# Side-chain swaps in a minibinder against an alpha/beta hydrolase

The target is an alpha/beta hydrolase with this sequence: MTRDDTLAGVQSRTIETDRLETHVLESGGASADGDGNGSEPRDAGDEPVVFLHGNVSSSRFFEDVLADLPNRYYAVAPDLRGYGDTETKPVDATNGLGDFEADLRALLPELDLEPPVTLVGWSNGGGVAMRYAIDNPEAVRRLVLVNPLSPYGFGGTKDLEGTPCFDDYAGSGGGIGNDEFVAGLADRDRGEEGEASPRKILRTYYVDPTHEFDEEREESYLTGMLDTATGEANYPGSAVQSDNWPGVAPGETGVNNAISPKYCDLSTITEIDPEEKPPVLWIRGDSDQIVSNESLFDLGTLGRMGQIPDWPGEDVFPPQPMVDQTRAVLEEYADAGGEFEEVVFDNTGHAPHVEVPTEFMSELEGKLE

The starting design is a 73-residue minibinder: MEKLKILKAGYDLAKEYAGTYDIEFLGEEEEDYTEDMKVYFFYWRLPNGDEVEVEVYVDEHFEKELYIYNLNQ

Predicted complex (target, then binder):
Amino acid sequence: MTRDDTLAGVQSRTIETDRLETHVLESGGASADGDGNGSEPRDAGDEPVVFLHGNVSSSRFFEDVLADLPNRYYAVAPDLRGYGDTETKPVDATNGLGDFEADLRALLPELDLEPPVTLVGWSNGGGVAMRYAIDNPEAVRRLVLVNPLSPYGFGGTKDLEGTPCFDDYAGSGGGIGNDEFVAGLADRDRGEEGEASPRKILRTYYVDPTHEFDEEREESYLTGMLDTATGEANYPGSAVQSDNWPGVAPGETGVNNAISPKYCDLSTITEIDPEEKPPVLWIRGDSDQIVSNESLFDLGTLGRMGQIPDWPGEDVFPPQPMVDQTRAVLEEYADAGGEFEEVVFDNTGHAPHVEVPTEFMSELEGKLE
Amino acid sequence: MEKLKILKAGYDLAKEYAGTYDIEFLGEEEEDYTEDMKVYFFYWRLPNGDEVEVEVYVDEHFEKELYIYNLNQ
């Protein structure tokens, strides 16, 4: 549960909430001296920043950021249920990202954090951050979305309004994952021999492939992937049969169903009262192949490229325009009284906070003031 | 999974050449080009009926060089 191998200035601890035992990494605060031991009470003036990781990852992917953030900020990166060193509990996907949001809502009081807080959400963590803001707009000082999940979820939608390709949402959810990758996670495979081994996925898709990992950091990120709880209750989740291509539709449990458009609609962020709309910083990498208008993890893209048999065609199941969907929702957010800024990093993939930490920190700190 | 990114690069070039995403994948081949380099061949049919071949040369560091040939020209 608690780690003793963290970077200097980063502390690991386990927090009991009424929902689950939660592992966090944390750093900083007015009483910290730069090595981040966190042994003194938080100052009332500290600026709390909460970092939310993506799918098949953990707080380990924010450890570098926590080590580098100025000590005047109190930073915390929880492991979400089914990830990292947090207690594994089933995901009820029928309320979308609701279990993750509720876990976060239960955690913050136990950290003595007074709202409002800044949320930094990466990938699926972007979805969790948006869900939290929708449910608790007065509690959010600022949203920072890093290659976020589309507001319409992952897979099986077409157009800027998130219209489902099929009425049963076939082509999304727990049944469309890569079985070899899931097996590699379950086996805790640290090798690089399989095409879908977790290390290959990390090197090929989590970052731009020209990125060179520090050896010890790469092993830590890989551990963060391998700590993922696998199965129908967690990753990728359950599935049901469908008569619609590709033959599967979302089940009711597990994370990939929680982000299916069947259960996940974060476009309602535009309905937050104008006075309570937190400002949004949207950071993305221009070479991201996971959250993209032509994602290599999207069946519509693979079908159009000829890689999956019996693809029903462009009119039925085009690539999900994930980035354009996010932009459309944020533009409506701004038209309804909010504000956002889009920042795009060149030659940067899915994890800018790992790939270009100096540029990432410059943008983040510029908004934290 | 690495081959899929190579195919994507070739697909992007074919779309740019055709001026449309409405192209039909016909197949692929791969060969060892040198000891340290592979070449991939990808084929598409364009809306006008022409067929194109995209050649992607990939070295051991995943640096790529791409060439496209219209087989009907």

Every structure and binding outcome here comes from computation, and none from experiment.

## H61K

The first variant puts lysine in place of His61, a binder loop residue that has no consistent contact with the target. H61K leaves the binder's predicted hold about where it was in the starting design.

The new lysine only grazes the target's Thr210, so its positive charge probably has little to work with. The starting design remains the baseline.

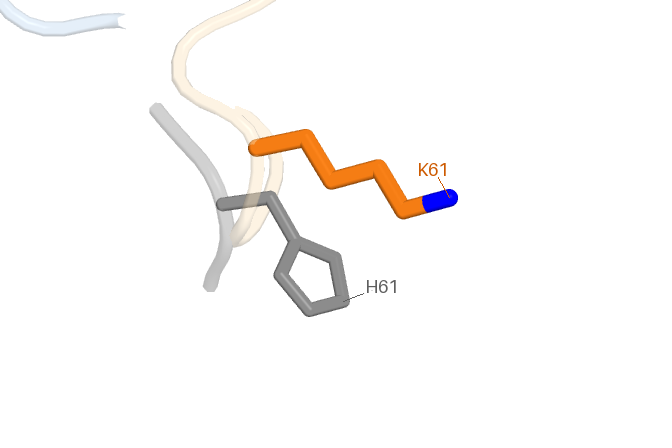
H61K, with no target residue near enough to draw; close-ups show the old side chain in gray, the new one in orange and any target residues in blue. Each close-up shows one of several predicted models, with close polar atoms joined by dashes; a bond that most other predictions lack is treated as absent in the text.

## Y11E

Tyr11, on the binder's first helix, rests against the target's Arg304 and Met305, and here it becomes glutamate. Predicted binding after Y11E is far weaker.

The binder can no longer be placed on the target with confidence. One might expect a carboxylate to pair with Arg304, but what seems to matter is the broad ring, which can cover methionine and the aliphatic stem of arginine. Tyr11 stays.

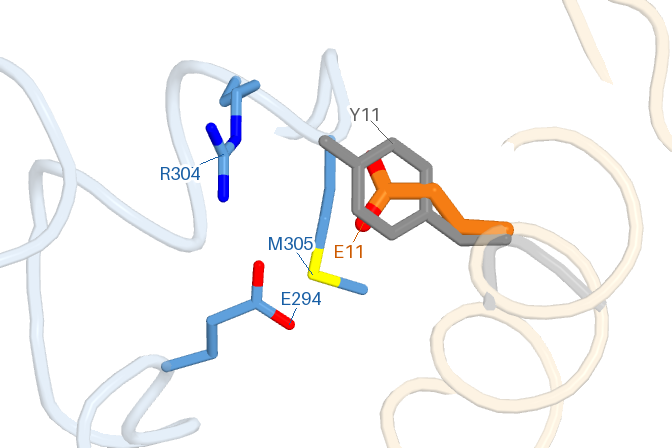
Y11E beside the target's Glu294, Arg304 and Met305.

## E63N

This swap turns Glu63, on the binder's fourth strand and without a lasting partner on the target, into asparagine. Modelled engagement of the target strengthens, and the E63N variant becomes the baseline.

Asn63 just brushes the target's Thr210, which hardly explains the gain. Shedding a negative charge near a site with several acidic residues may help, but that is a guess.

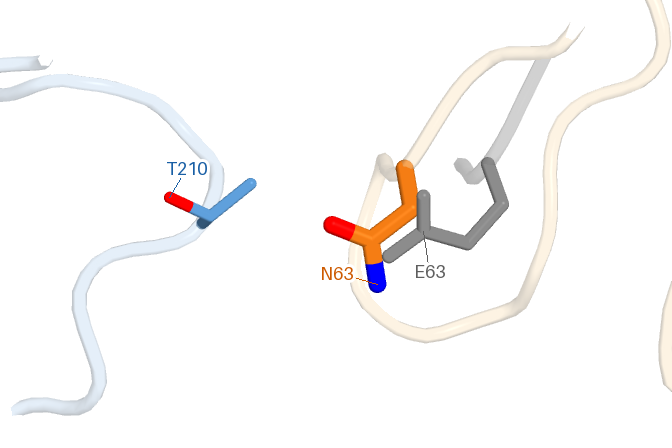
E63N with the target's Thr210.

## L7M

Leu7, on the binder's first helix, lies against the target's Met305 and Gln307 and is swapped for methionine. With L7M in place, the target is predicted to be engaged less well than by the baseline.

Met7 meets the same residues, so the contacts alone do not account for the loss. Branched leucine may fit more snugly, or cost less to immobilize than flexible methionine. Leu7 is kept.

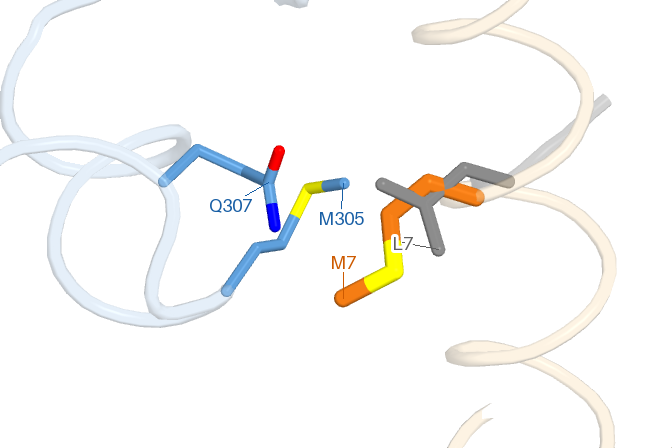
L7M next to the target's Met305 and Gln307.

## D12E

Asp12, on the same binder helix, sits close to the like charge of the target's Glu294. Glutamate lengthens it by a methylene. The computed change in binding is a large decrease.

Glu12 is still near Glu294, while the binder's Lys8 loses its salt bridge to that residue and instead hydrogen bonds to its backbone and to the target's Gln289. The longer acid plausibly upsets the local charge pairing, and the new hydrogen bonds do not appear to compensate. The swap is dropped.

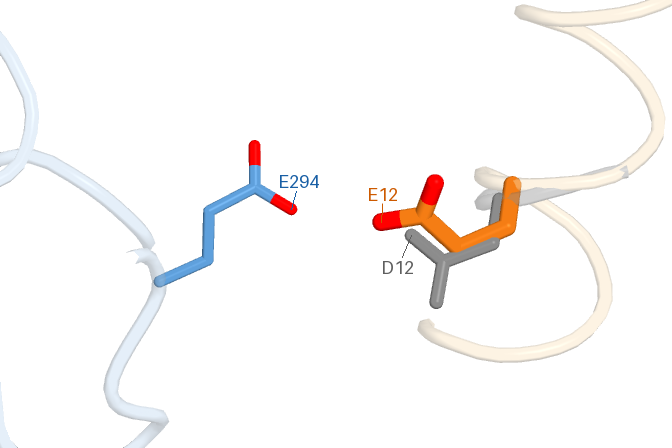
D12E with the target's Glu294.

## Y21D

Tyr21 reaches from a binder loop to lean on the target's Arg304 and Glu314, and this variant makes it aspartate. Y21D leaves the modelled grip much looser than the baseline's.

Asp21 forms a salt bridge with Arg304 but also comes near the target's acidic Glu294. Elsewhere, the binder's Phe25 settles against target Met305 and Gly306, its Glu2 leaves target Thr204, and its Lys5 leaves target Pro209 and Gln289. This suggests that the binder shifts as a whole, and that the salt bridge is a poor trade for the ring. Tyr21 stays.

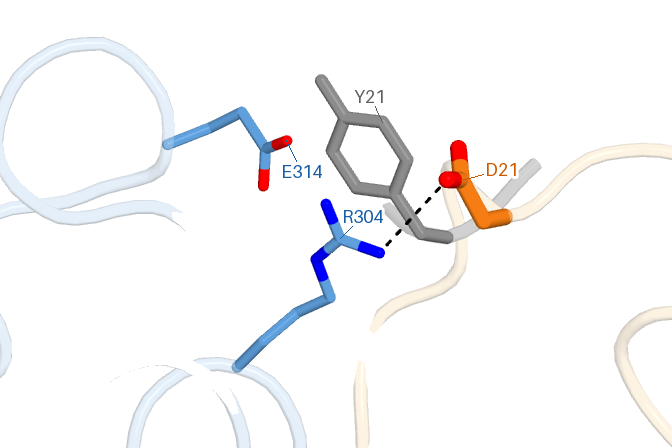
Y21D alongside the target's Arg304 and Glu314.

## K8A

Lys8, on the binder's first helix, makes a salt bridge with the target's Glu294 and lies along that residue, Leu296 and Met305. It is now cut back to alanine. Binding after K8A is expected to be about the same.

Ala8 keeps only Leu296, but the binder's Met1 picks up target Phe297 and its Lys5 gains a hydrogen bond to target Gln289. These may offset the loss, or the salt bridge may be worth little, in which case its loss alone would not explain D12E. The baseline keeps Lys8.

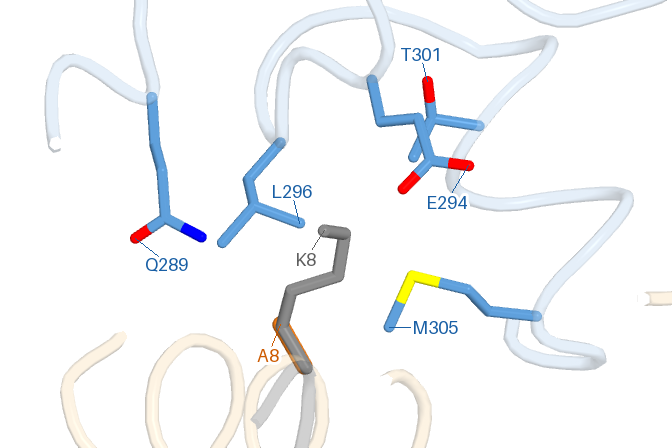
K8A among the target's Gln289, Glu294, Leu296, Thr301 and Met305.

## F25I

Phe25, on the binder's first strand, makes only glancing contact with the target's Met305 and Gln307. Isoleucine replaces it. Predicted engagement of the target falls sharply.

No reliable bound arrangement emerges, which so light a contact does not readily explain. The ring may support the binder's own fold and so help position the interface. Phe25 is retained.

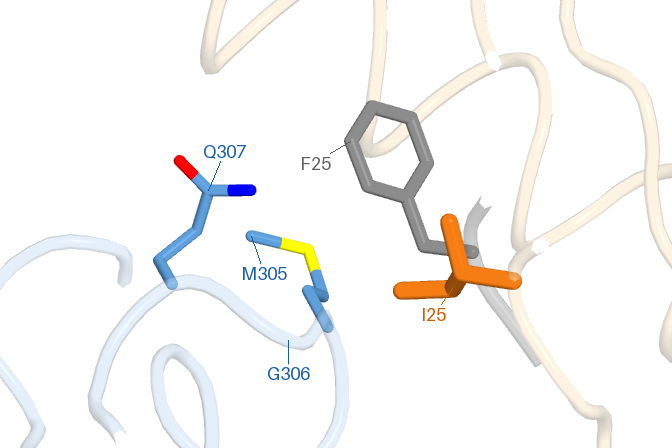
F25I near the target's Met305, Gly306 and Gln307.

## D32P

Further along that binder strand, Asp32 has no persistent contact with the target and is changed to proline. With D32P in place, the target is engaged better than by the baseline, according to the prediction.

Pro32 also stays clear of the target, although the binder's Met1 gains contact with target Phe297. The effect is presumably indirect, through a stiffer backbone or the removal of another negative charge. The baseline is now E63N+D32P.

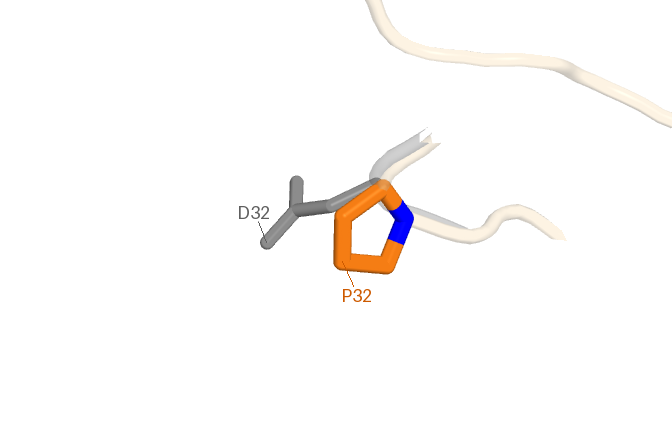
D32P, with no target residue close enough to show.

## H61K on the E63N+D32P background

In this baseline, the binder's loop residue His61 skims the target's Pro209, Thr210 and Glu212, and it is again swapped for lysine. This time H61K leaves the predicted hold looser.

Lys61 lightly touches Pro209 and Glu212, loses Thr210 and forms no salt bridge. The loop now seems to lie nearer the target, which could be why a previously neutral swap carries a cost. His61 stays.

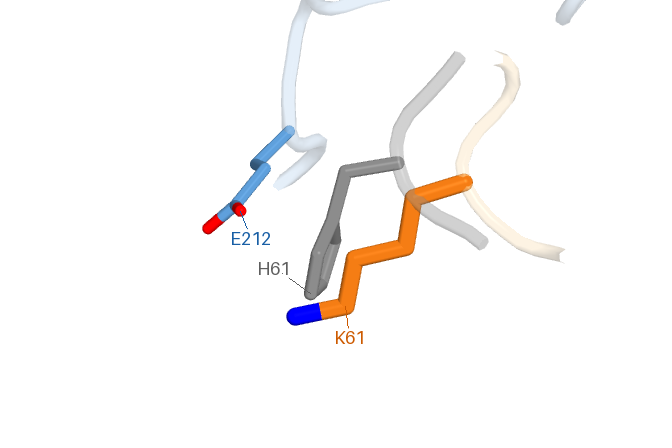
H61K with the target's Glu212.

## L4K

Leu4, on the binder's first helix, nestles against the target's Leu296 and Leu302, and here it becomes lysine. Computed binding after L4K is far weaker.

The variant has no dependable placement on the target. The likely reason is the cost of stripping water from a charged amine to set it among leucines. The baseline is unchanged.

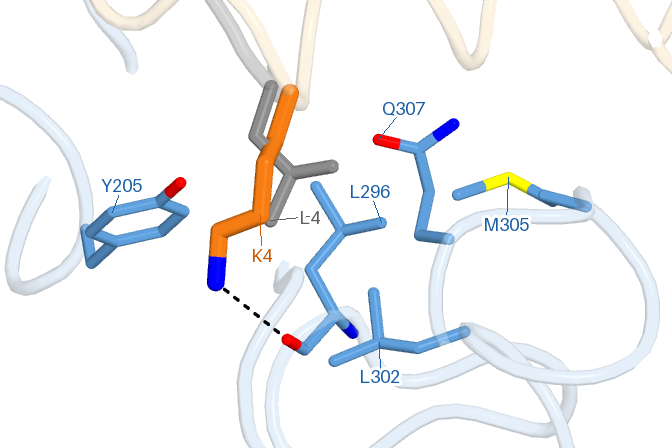
L4K amid the target's Tyr205, Leu296, Leu302, Met305 and Gln307.

## L4F

The binder's Leu4, with the same contacts to target Leu296 and Leu302, is next replaced by phenylalanine. Modelled engagement drops steeply.

Phe4 keeps Leu302 and reaches the target's Gln307, but loses Leu296. Taken with L4K, this suggests that the spot selects for shape as well as hydrophobicity, and that a large flat ring fits poorly. Leu4 is kept.

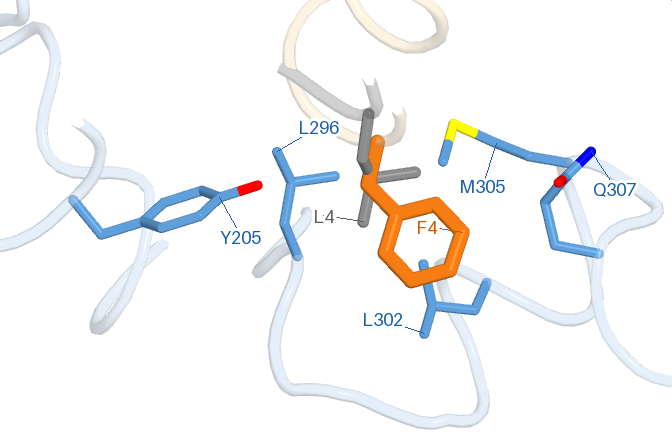
L4F amid the target's Tyr205, Leu296, Leu302, Met305 and Gln307.

## K5V

Lys5, on the binder's first helix, hydrogen bonds to the backbone of the target's Thr204 and lies against Thr204, Tyr205, Pro209, Gln289 and Leu296. This variant shortens it to valine. The predicted change in binding is an increase, and K5V is carried forward.

Val5 keeps Thr204, Tyr205 and Leu296 while giving up the hydrogen bond, Pro209 and Gln289. The binder's Met1 also loses target Phe297. A compact nonpolar group probably suits this patch better than a long charged one, even though it touches less.

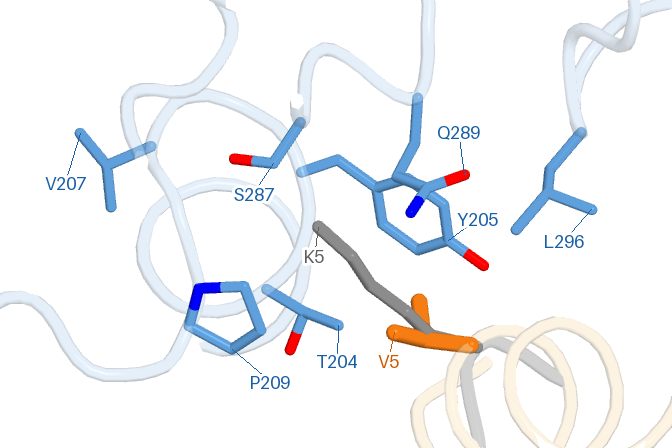
K5V with nearby target residues, including Thr204, Tyr205, Pro209, Gln289 and Leu296.

## The final design: E63N+D32P+K5V

The best design, predicted to bind far better than the start, carries E63N+D32P+K5V: MEKLVILKAGYDLAKEYAGTYDIEFLGEEEEPYTEDMKVYFFYWRLPNGDEVEVEVYVDEHFNKELYIYNLNQ

Its interface is modelled with confidence. Among the contacts absent at the start, the binder's His61 hydrogen bonds to target Glu212, its Tyr21 hydrogen bonds to target Glu314, and its Phe62 rests on target Pro209.

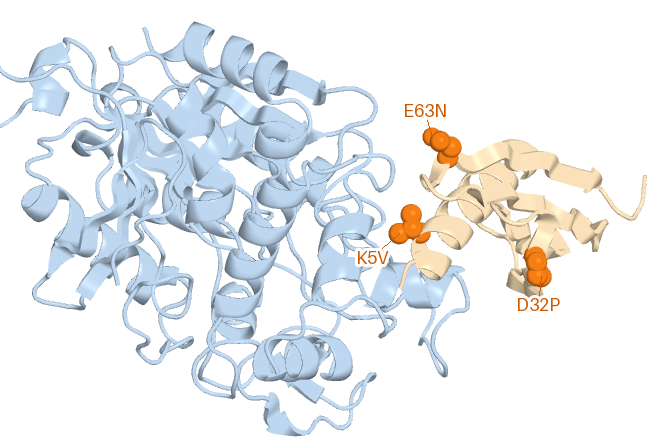
The final complex, with the target in pale blue, the binder in pale orange and the side chains that differ from the start as orange spheres.

## What this target wants from a binder

The predictions favor a binder helix that presents compact, branched, nonpolar side chains: Leu4 against the target's Leu296 and Leu302, Val5 against its Thr204, Tyr205 and Leu296, and Leu7 against its Met305 and Gln307. They also favor keeping the binder's aromatic Tyr11, Tyr21 and Phe25 around the target's Arg304 and Met305.

At the margins of the interface and beyond, they prefer Pro32, His61 and Asn63 in the binder, for less certain reasons, and they accept alanine in place of Lys8. The binder's Met1 contacts the target around Glu195 and Tyr205, and its Lys15 pairs with target Glu294, but neither is tested by a swap.

The predictions argue against lysine or phenylalanine at binder position 4, methionine at 7, acids in place of the tyrosines at 11 and 21, isoleucine at 25, and a longer acid at 12 facing the target's Glu294.